# Side-chain changes in a minibinder against a nematode decarboxylase

The target was 2-amino-3-carboxymuconate-6-semialdehyde decarboxylase from Nematoda.

Target sequence: MQMDGRMSKFWLPWLVGMPFETTVAVCSVLMGGVLHKFPKLKLCFAHGAGCYPSLKGRVEHGFNVRPDLCAQQCPQPPDQMCRNIYADSLVHDEKSLRMLIDSFGDDKIVLGTDYPFPLGEHEPGHLIETASFLDDRTKRKLLYENCANLLKLNDKLTF

Starting binder sequence: HERMTFEEFLERLMKFFSKNYSDPDDLEELRKLFKYIKNADMLIVVEDKNGKIYVFSFRNDKRQ

Structure prediction before any mutation:
């Protein structure tokens, strides 16, 4: 269940538990070879792909030093395979957003809500729009274009 | 307001893959892997043989 009940306070199941489950899923997809076997499959992980951006160095090191444990199902390392997944922008912090973009690429981050499109958010896109390190081109990618590309809507979204 | 279990989500996804991919060993391996991701919120976008796009959205209902 929850790691021996220590997560009963401070809303930790949602603040820590959800990102942990997302991180397990990201690592399983990367090292399980899902995108290697199904190259047309596109996956988008909510909540900025959990903790993976902060853990990618540890995961990659593990893959390199214990391939007998980590590389059995995918010939490509996690850093290479992670460029083929999408993550949403729902990280609530400018430094976390920079790490997310550095991890997956600015063409793989979509606007984060409860869904791939901005539904149910009162101020969708505020973090992206106010981020001091983003130029206007990258803001458009994150707010709109990457999601349109993911869903193959470019031909239908003419201005 | 629609809700489905992870098992129902997985079955719909595997039915889609079985219609569009023919290798049963790859399909079973994919099914095993998806059990590790059952608690994550995720979107899966797939394209069939004719280029039609399908979107599968799963949310962990244990949140709240």

Every structure described here, and every gain, loss or lack of effect, is a computational estimate rather than a measurement.

## Trial 1: K35E and V46Y

Following K35E and V46Y, the binder was predicted to bind more tightly than the starting design. Position 35, in its second helix, had no lasting contact with the target as either residue. In its first strand, V46 had only grazed target L41, whereas Y46 lay against both L41 and K40. The longer reach of the aromatic ring was a plausible source of the gain, although neither change was tested alone. Both were carried forward.

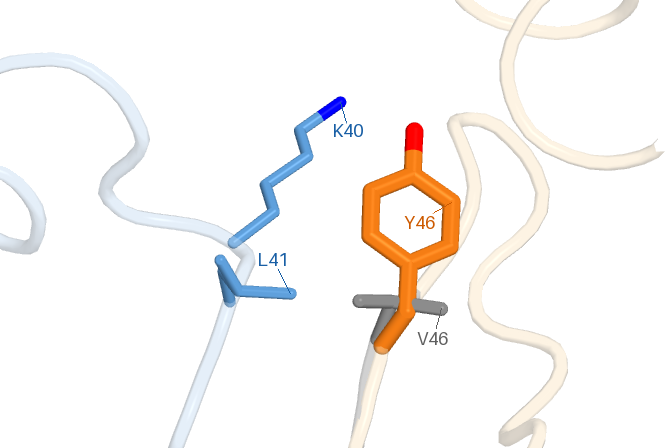
V46Y beside target K40 and L41, with the old side chain in gray, the new one in orange and target residues in blue. Throughout, dashed lines are the polar contacts of just the one model drawn; some don't hold up in repeat predictions, and the text doesn't count them.

## Trial 2: D41N

The binder with D41N was predicted to match the best design so far. This loop residue, just before the first strand, formed a hydrogen bond with target A46 before and after the change. The bond joined backbone atoms, which may explain why the side chain's charge was dispensable. D41 was retained.

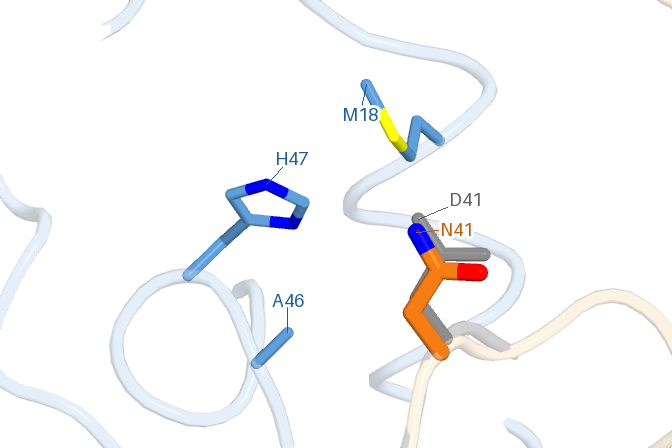
D41N with target M18, A46 and H47.

## Trial 3: R63H

The R63H variant was set against the best design so far, and its computed binding was superior. R63, in the binder's C-terminal tail, had rested against target W14, while H63 made no persistent contact. The contacts therefore did not explain the gain. R63H was carried forward.

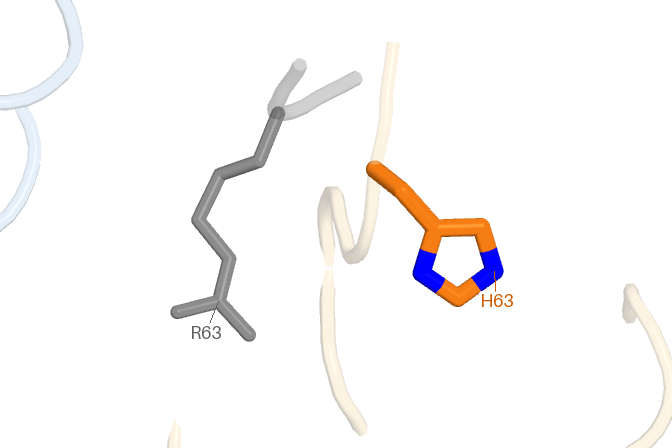
R63H, with the old binder superimposed on the new pose and no target residue near enough to draw.

## Trial 4: Y21L and S57A

For the variant with Y21L and S57A, the prediction was weaker binding. Y21, in the loop between the binder's helices, had leaned on target F38. Leucine lost that contact, and binder F17 also parted from target L41. Position 57, in the second strand, had no regular target contact in either form. Loss of the aromatic pairing was a likely cause, though the changes were not separated. Neither was kept.

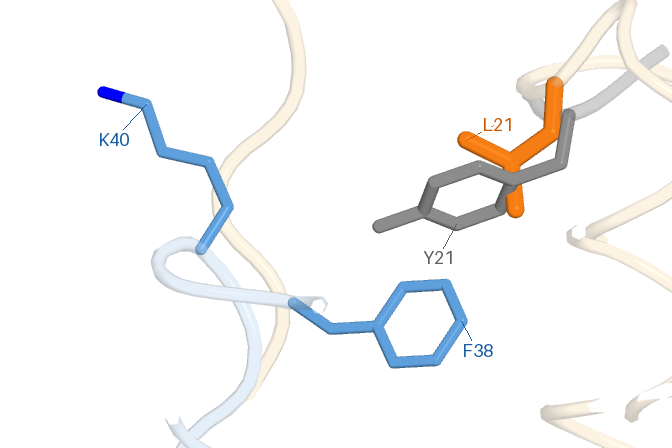
Y21L with target F38 and K40.

## Trial 5: F17Y and D61M

Compared with the best design so far, F17Y and D61M produced looser binding in the model. F17, in the binder's first helix, had contacted target L41, but tyrosine met F38 instead. In the tail, D61 had brushed target W14, and methionine found no stable partner. The added hydroxyl at position 17 may have suited the nonpolar site poorly, but either change could have contributed. Both were discarded.

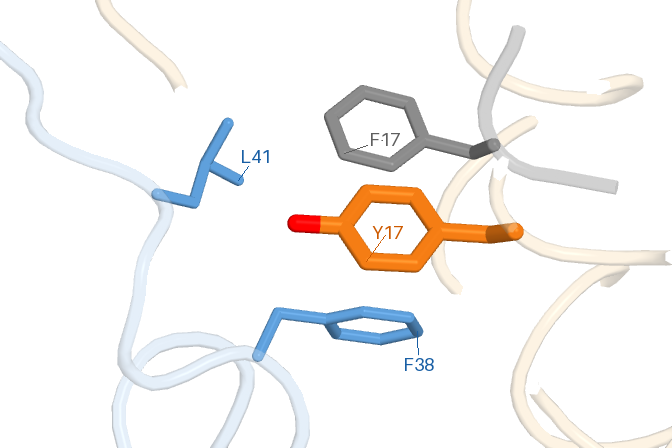
F17Y with target F38 and L41, the old binder superimposed on the new pose.

## Trial 6: L33A

After L33A, the modelled interface was plausibly as stable as before. L33, in the binder's second helix, had touched target V29 and V34. Alanine kept only V34, which binder Y36 now also reached. That extra contact, together with alanine's strong preference for helices, may have offset the lost bulk. L33 was retained.

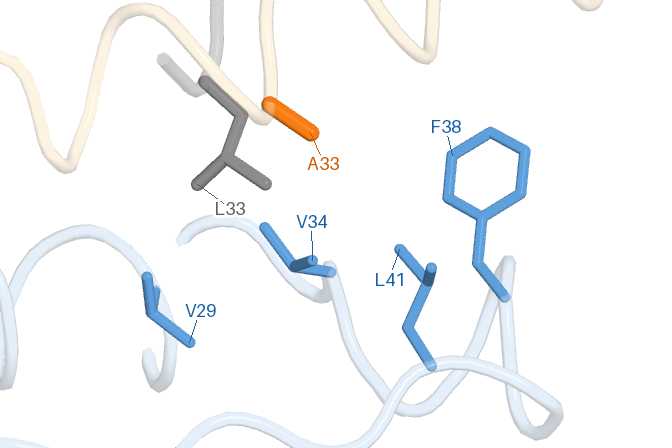
L33A with target V29, V34, F38 and L41.

## Trial 7: Y21F

Following Y21F, the binder was expected to hold the target less tightly. The ring still met target F38, but binder E29 lost contact with F38, and binder V45 with target L151. An aromatic ring alone was apparently insufficient. The hydroxyl, absent from both phenylalanine and the earlier leucine, may have helped position the loop, although no hydrogen bond from it to the target was seen. Y21 stayed.

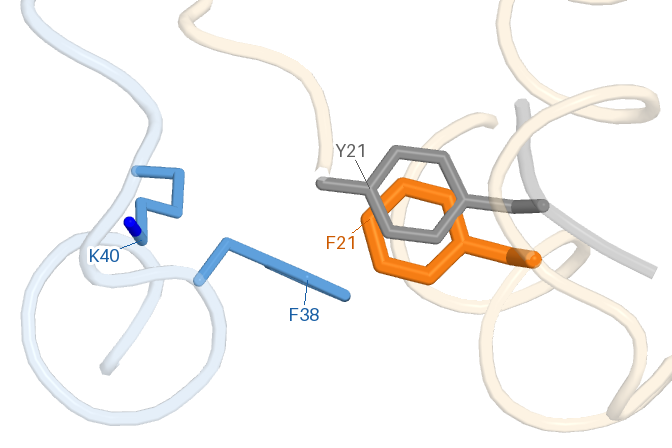
Y21F with target F38 and K40.

## Trial 8: H1Y

The binder with H1Y was predicted to underperform the best design so far. Neither residue at the N-terminus engaged the target consistently, so the contacts offered no explanation. The change was dropped.

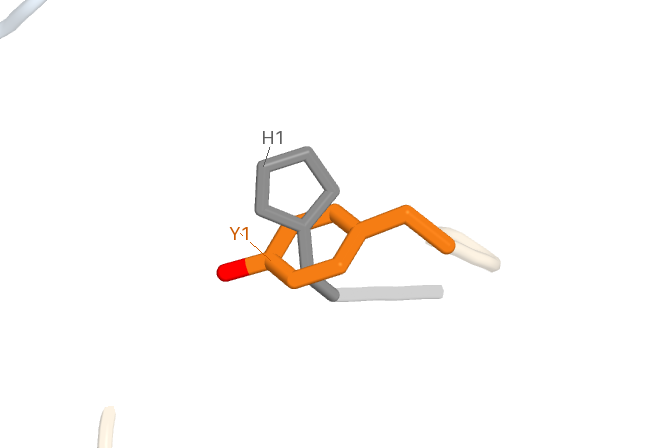
H1Y, with the old binder superimposed on the new pose and no target residue within drawing range.

## Trial 9: L33I

Set against the best design so far, the L33I variant had far inferior computed binding. Isoleucine kept target V34 and exchanged V29 for S28 and G32, while binder E29 lost target F38 and binder V45 lost target L151. Because alanine had been tolerated here, shape probably mattered more than size. Isoleucine branches at the β-carbon, close to the backbone, and may have disturbed how the helix sat on the target. L33 stayed.

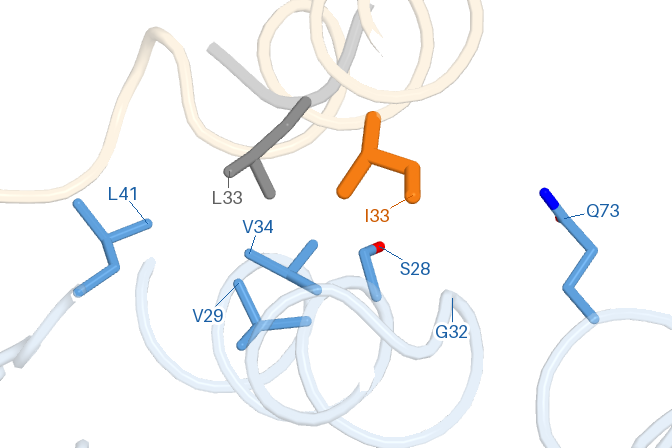
L33I with target S28, V29, G32, V34, L41 and Q73.

## Trial 10: V45E and D61E

With V45E and D61E, predicted binding was much worse. V45, in the binder's first strand, had nestled against target L150 and L151. Glutamate kept the backbone hydrogen bond to target K42 and added a salt bridge with it, but lost L151. Binder E47 also lost its backbone bond to target K40, and position 61 no longer grazed target W14. Placing a charge beside leucines probably cost more than the salt bridge returned, although D61E may have contributed. Neither change was kept.

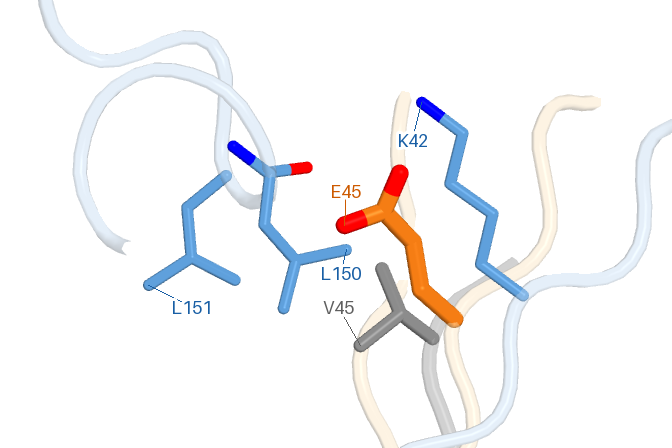
V45E with target K42, L150 and L151.

## Trial 11: M42I

Relative to the best design so far, M42I produced tighter predicted binding. M42, at the start of the binder's first strand, had contacted target F45. Isoleucine reached both F45 and L43, and neighboring binder D41 gained a hydrogen bond to target H47. The β-branching that can hinder a helix favors a strand, so isoleucine may have steadied this segment while covering more nonpolar surface. M42I was carried forward.

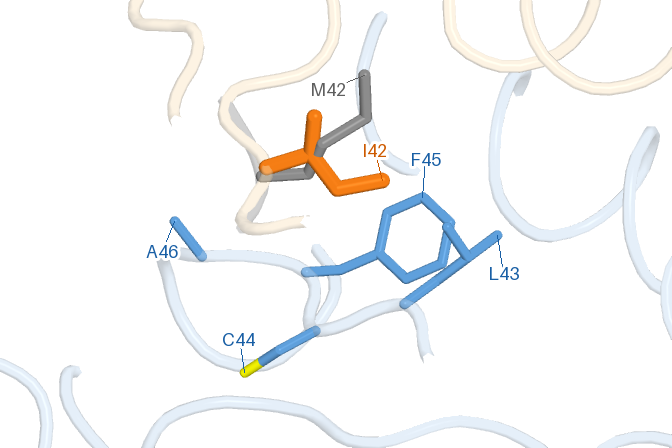
M42I with target L43, C44, F45 and A46.

## Trial 12: Y36W and I37K

After Y36W and I37K, the modelled interface was plausibly less stable. In the binder's second helix, Y36 had lain along target S28, V29 and G32, whereas tryptophan shifted to V24, A25 and S28. I37 had touched target F45, but lysine made no lasting contact, and binder A40 lost F45 too. Uncovering that ring may have been costly, though the displaced aromatic at position 36 could also have mattered. Both changes were discarded.

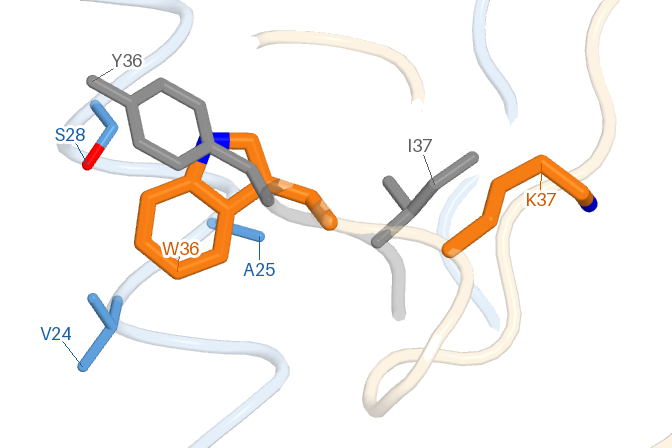
Y36W and I37K with target V24, A25 and S28, the old binder superimposed on the new pose.

## Trial 13: F17V

Following F17V, the binder was predicted to bind far less tightly. Like the earlier tyrosine, valine met target F38 rather than L41. In the second helix, binder E29, L33 and Y36 lost target F38, L35 and V29, respectively, although other contacts formed. Phenylalanine's large, wholly nonpolar ring may have helped seat the helices in a way neither replacement could. F17 stayed.

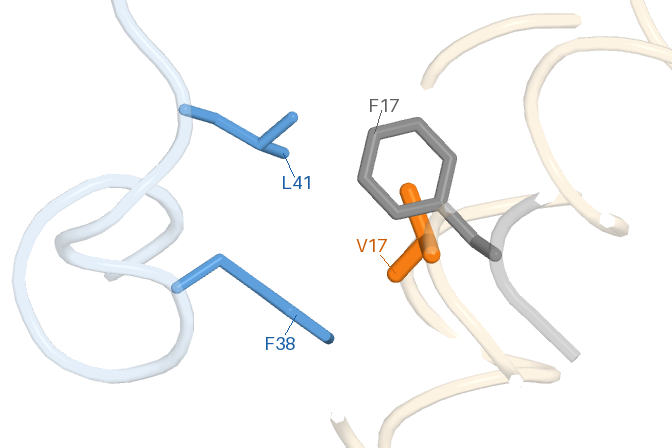
F17V with target F38 and L41, the old binder superimposed on the new pose.

## Trial 14: D41A and L43A

The binder with D41A and L43A matched the best design so far in predicted binding. A41 gave up the contact and hydrogen bond with target H47, but kept its backbone bond to A46 and gained one to T22. A43, in the first strand, preserved the backbone bond to target C44. As with D41N, the result suggested that this stretch relied mainly on its backbone. Neither change was adopted.

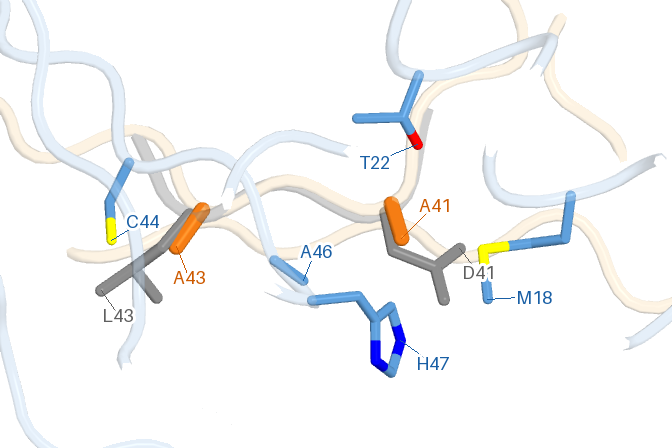
D41A and L43A with target M18, T22, C44, A46 and H47.

## Trial 15: F34N and V55P

The variant with F34N and V55P was compared with the best design so far, and its computed binding was inferior. F34, in the binder's second helix, had rested on target L41, a contact that the small, polar asparagine lost. Position 55 only skimmed target L151 as either residue, but proline lacks a backbone NH and may have disrupted the binder's second strand. Either effect could have explained the loss, and both changes were dropped.

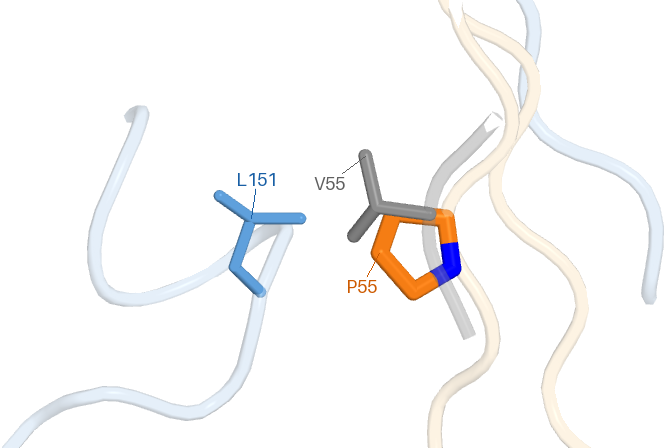
V55P beside target L151.

## Trial 16: A40L and L43W

For A40L and L43W, the prediction was much weaker binding. Binder loop residue A40 had sat against target F45, whereas leucine met E21. W43 kept the backbone bond to target C44 and pressed against C44, V110 and Y115. However, the whole binder shifted, and its E29 lost the salt bridge to target K37. One or both larger side chains probably could not fit the original arrangement. Neither was kept.

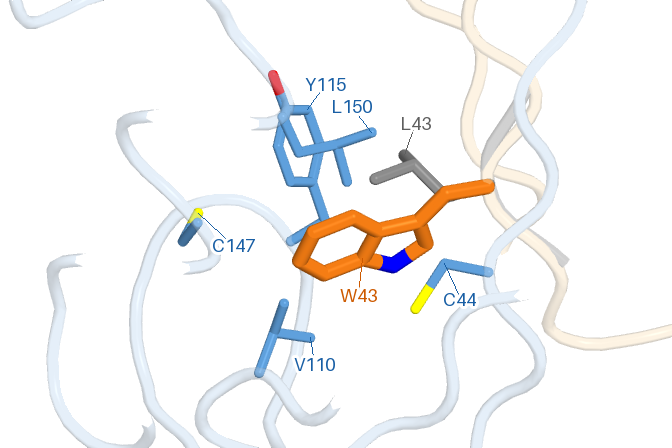
L43W with target C44, V110, Y115, C147 and L150.

## Trial 17: L30K and E47K

Compared with the best design so far, L30K and E47K produced far looser binding in the model. Position 30, in the binder's second helix, still touched target F38. In the first strand, E47 had formed salt bridges with target K40 and K152 and a backbone bond with K40. Lysine lost these and put a positive charge near K152. Repulsion was a likely cause, although L30K was not tested separately. Both changes were discarded.

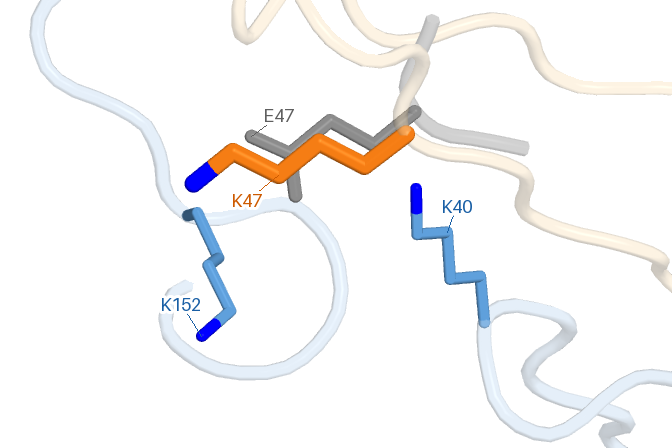
E47K with target K40 and K152.

## Trial 18: E47Q

After E47Q, the modelled interface was plausibly much less stable. Glutamine preserved the backbone bond to target K40, but lost the side-chain contact with it and the salt bridges to K40 and K152. Since glutamine is nearly the same size as glutamate, the result pointed to the negative charge itself. Removing it was enough for a large predicted loss, even without repulsion. E47 stayed.

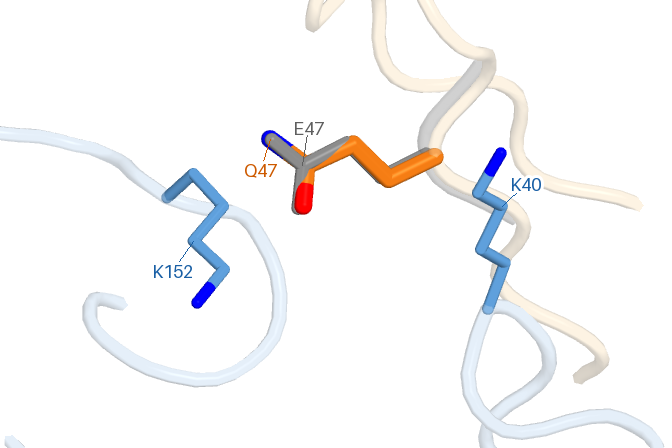
E47Q with target K40 and K152.

## Trial 19: Y46W and R59Q

Following Y46W and R59Q, the binder was predicted to bind more tightly. W46 lay against target K40 and L41, as tyrosine had. In the tail, R59 had formed a salt bridge with target D114, which glutamine only grazed. Binder K32 gained contact with target V34, while binder F17 lost target L41. The broader ring may have covered its site better, but the contacts did not settle which change helped. Both were carried forward.

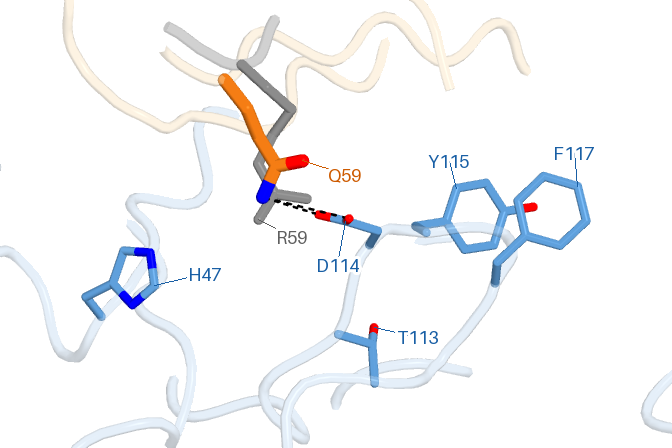
R59Q with target H47, T113, D114, Y115 and F117.

## The final design

The design from trial 19 was the best overall, carrying K35E, M42I, V46W, R59Q and R63H relative to the start. Its predicted binding was far better than that of the starting design, and its interface was modelled with confidence.

Final binder sequence: HERMTFEEFLERLMKFFSKNYSDPDDLEELRKLFEYIKNADILIVWEDKNGKIYVFSFQNDKHQ

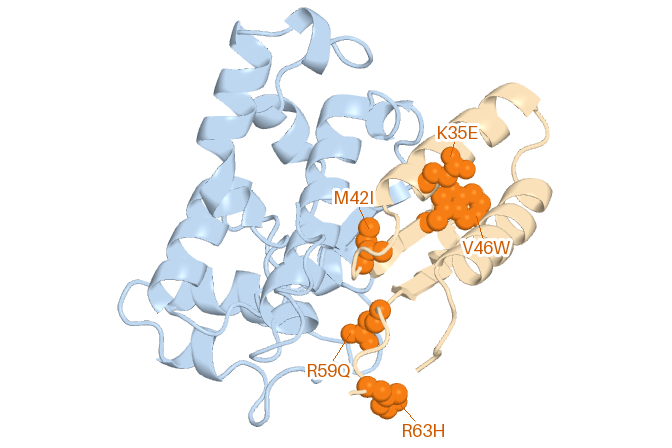
The final complex, with the target in pale blue, the binder in pale orange and side chains that differ from the start as orange spheres.

## What the target wants from a binder

The predictions favored a binder strand paired with the target backbone at K40, K42, C44 and A46. Along it, they favored isoleucine at binder position 42 against target L43 and F45, and a negative charge at 47 between target K40 and K152. Nonpolar valine at 45, facing target L150 and L151, and a large aromatic at 46, over target K40 and L41, also appeared suitable, although both were tested only alongside other changes. Binder positions 41 and 43 tolerated alanine together.

The binder's helices and the loop between them supplied much of the remaining interface. Here the predictions favored tyrosine at 21 beside target F38, leucine or alanine at 33 beside target V34, and phenylalanine at 17, even though its direct contact with target L41 was absent from the final model. Paired changes gave weaker support for keeping binder F34 against target L41, Y36 along target S28, V29 and G32, and I37 against target F45.

The clearest changes to avoid were neutralizing binder position 47, introducing isoleucine at 33 and shrinking 17 to valine. A charge at 45, added bulk at 40 and 43, and proline in the second strand each occurred in a pair of changes predicted to weaken binding. An added salt bridge did not ensure a predicted gain, nor did a lost one rule it out. The predictions most consistently favored preserving the strand pairing, the nonpolar fit around it and the glutamate between the target's lysines.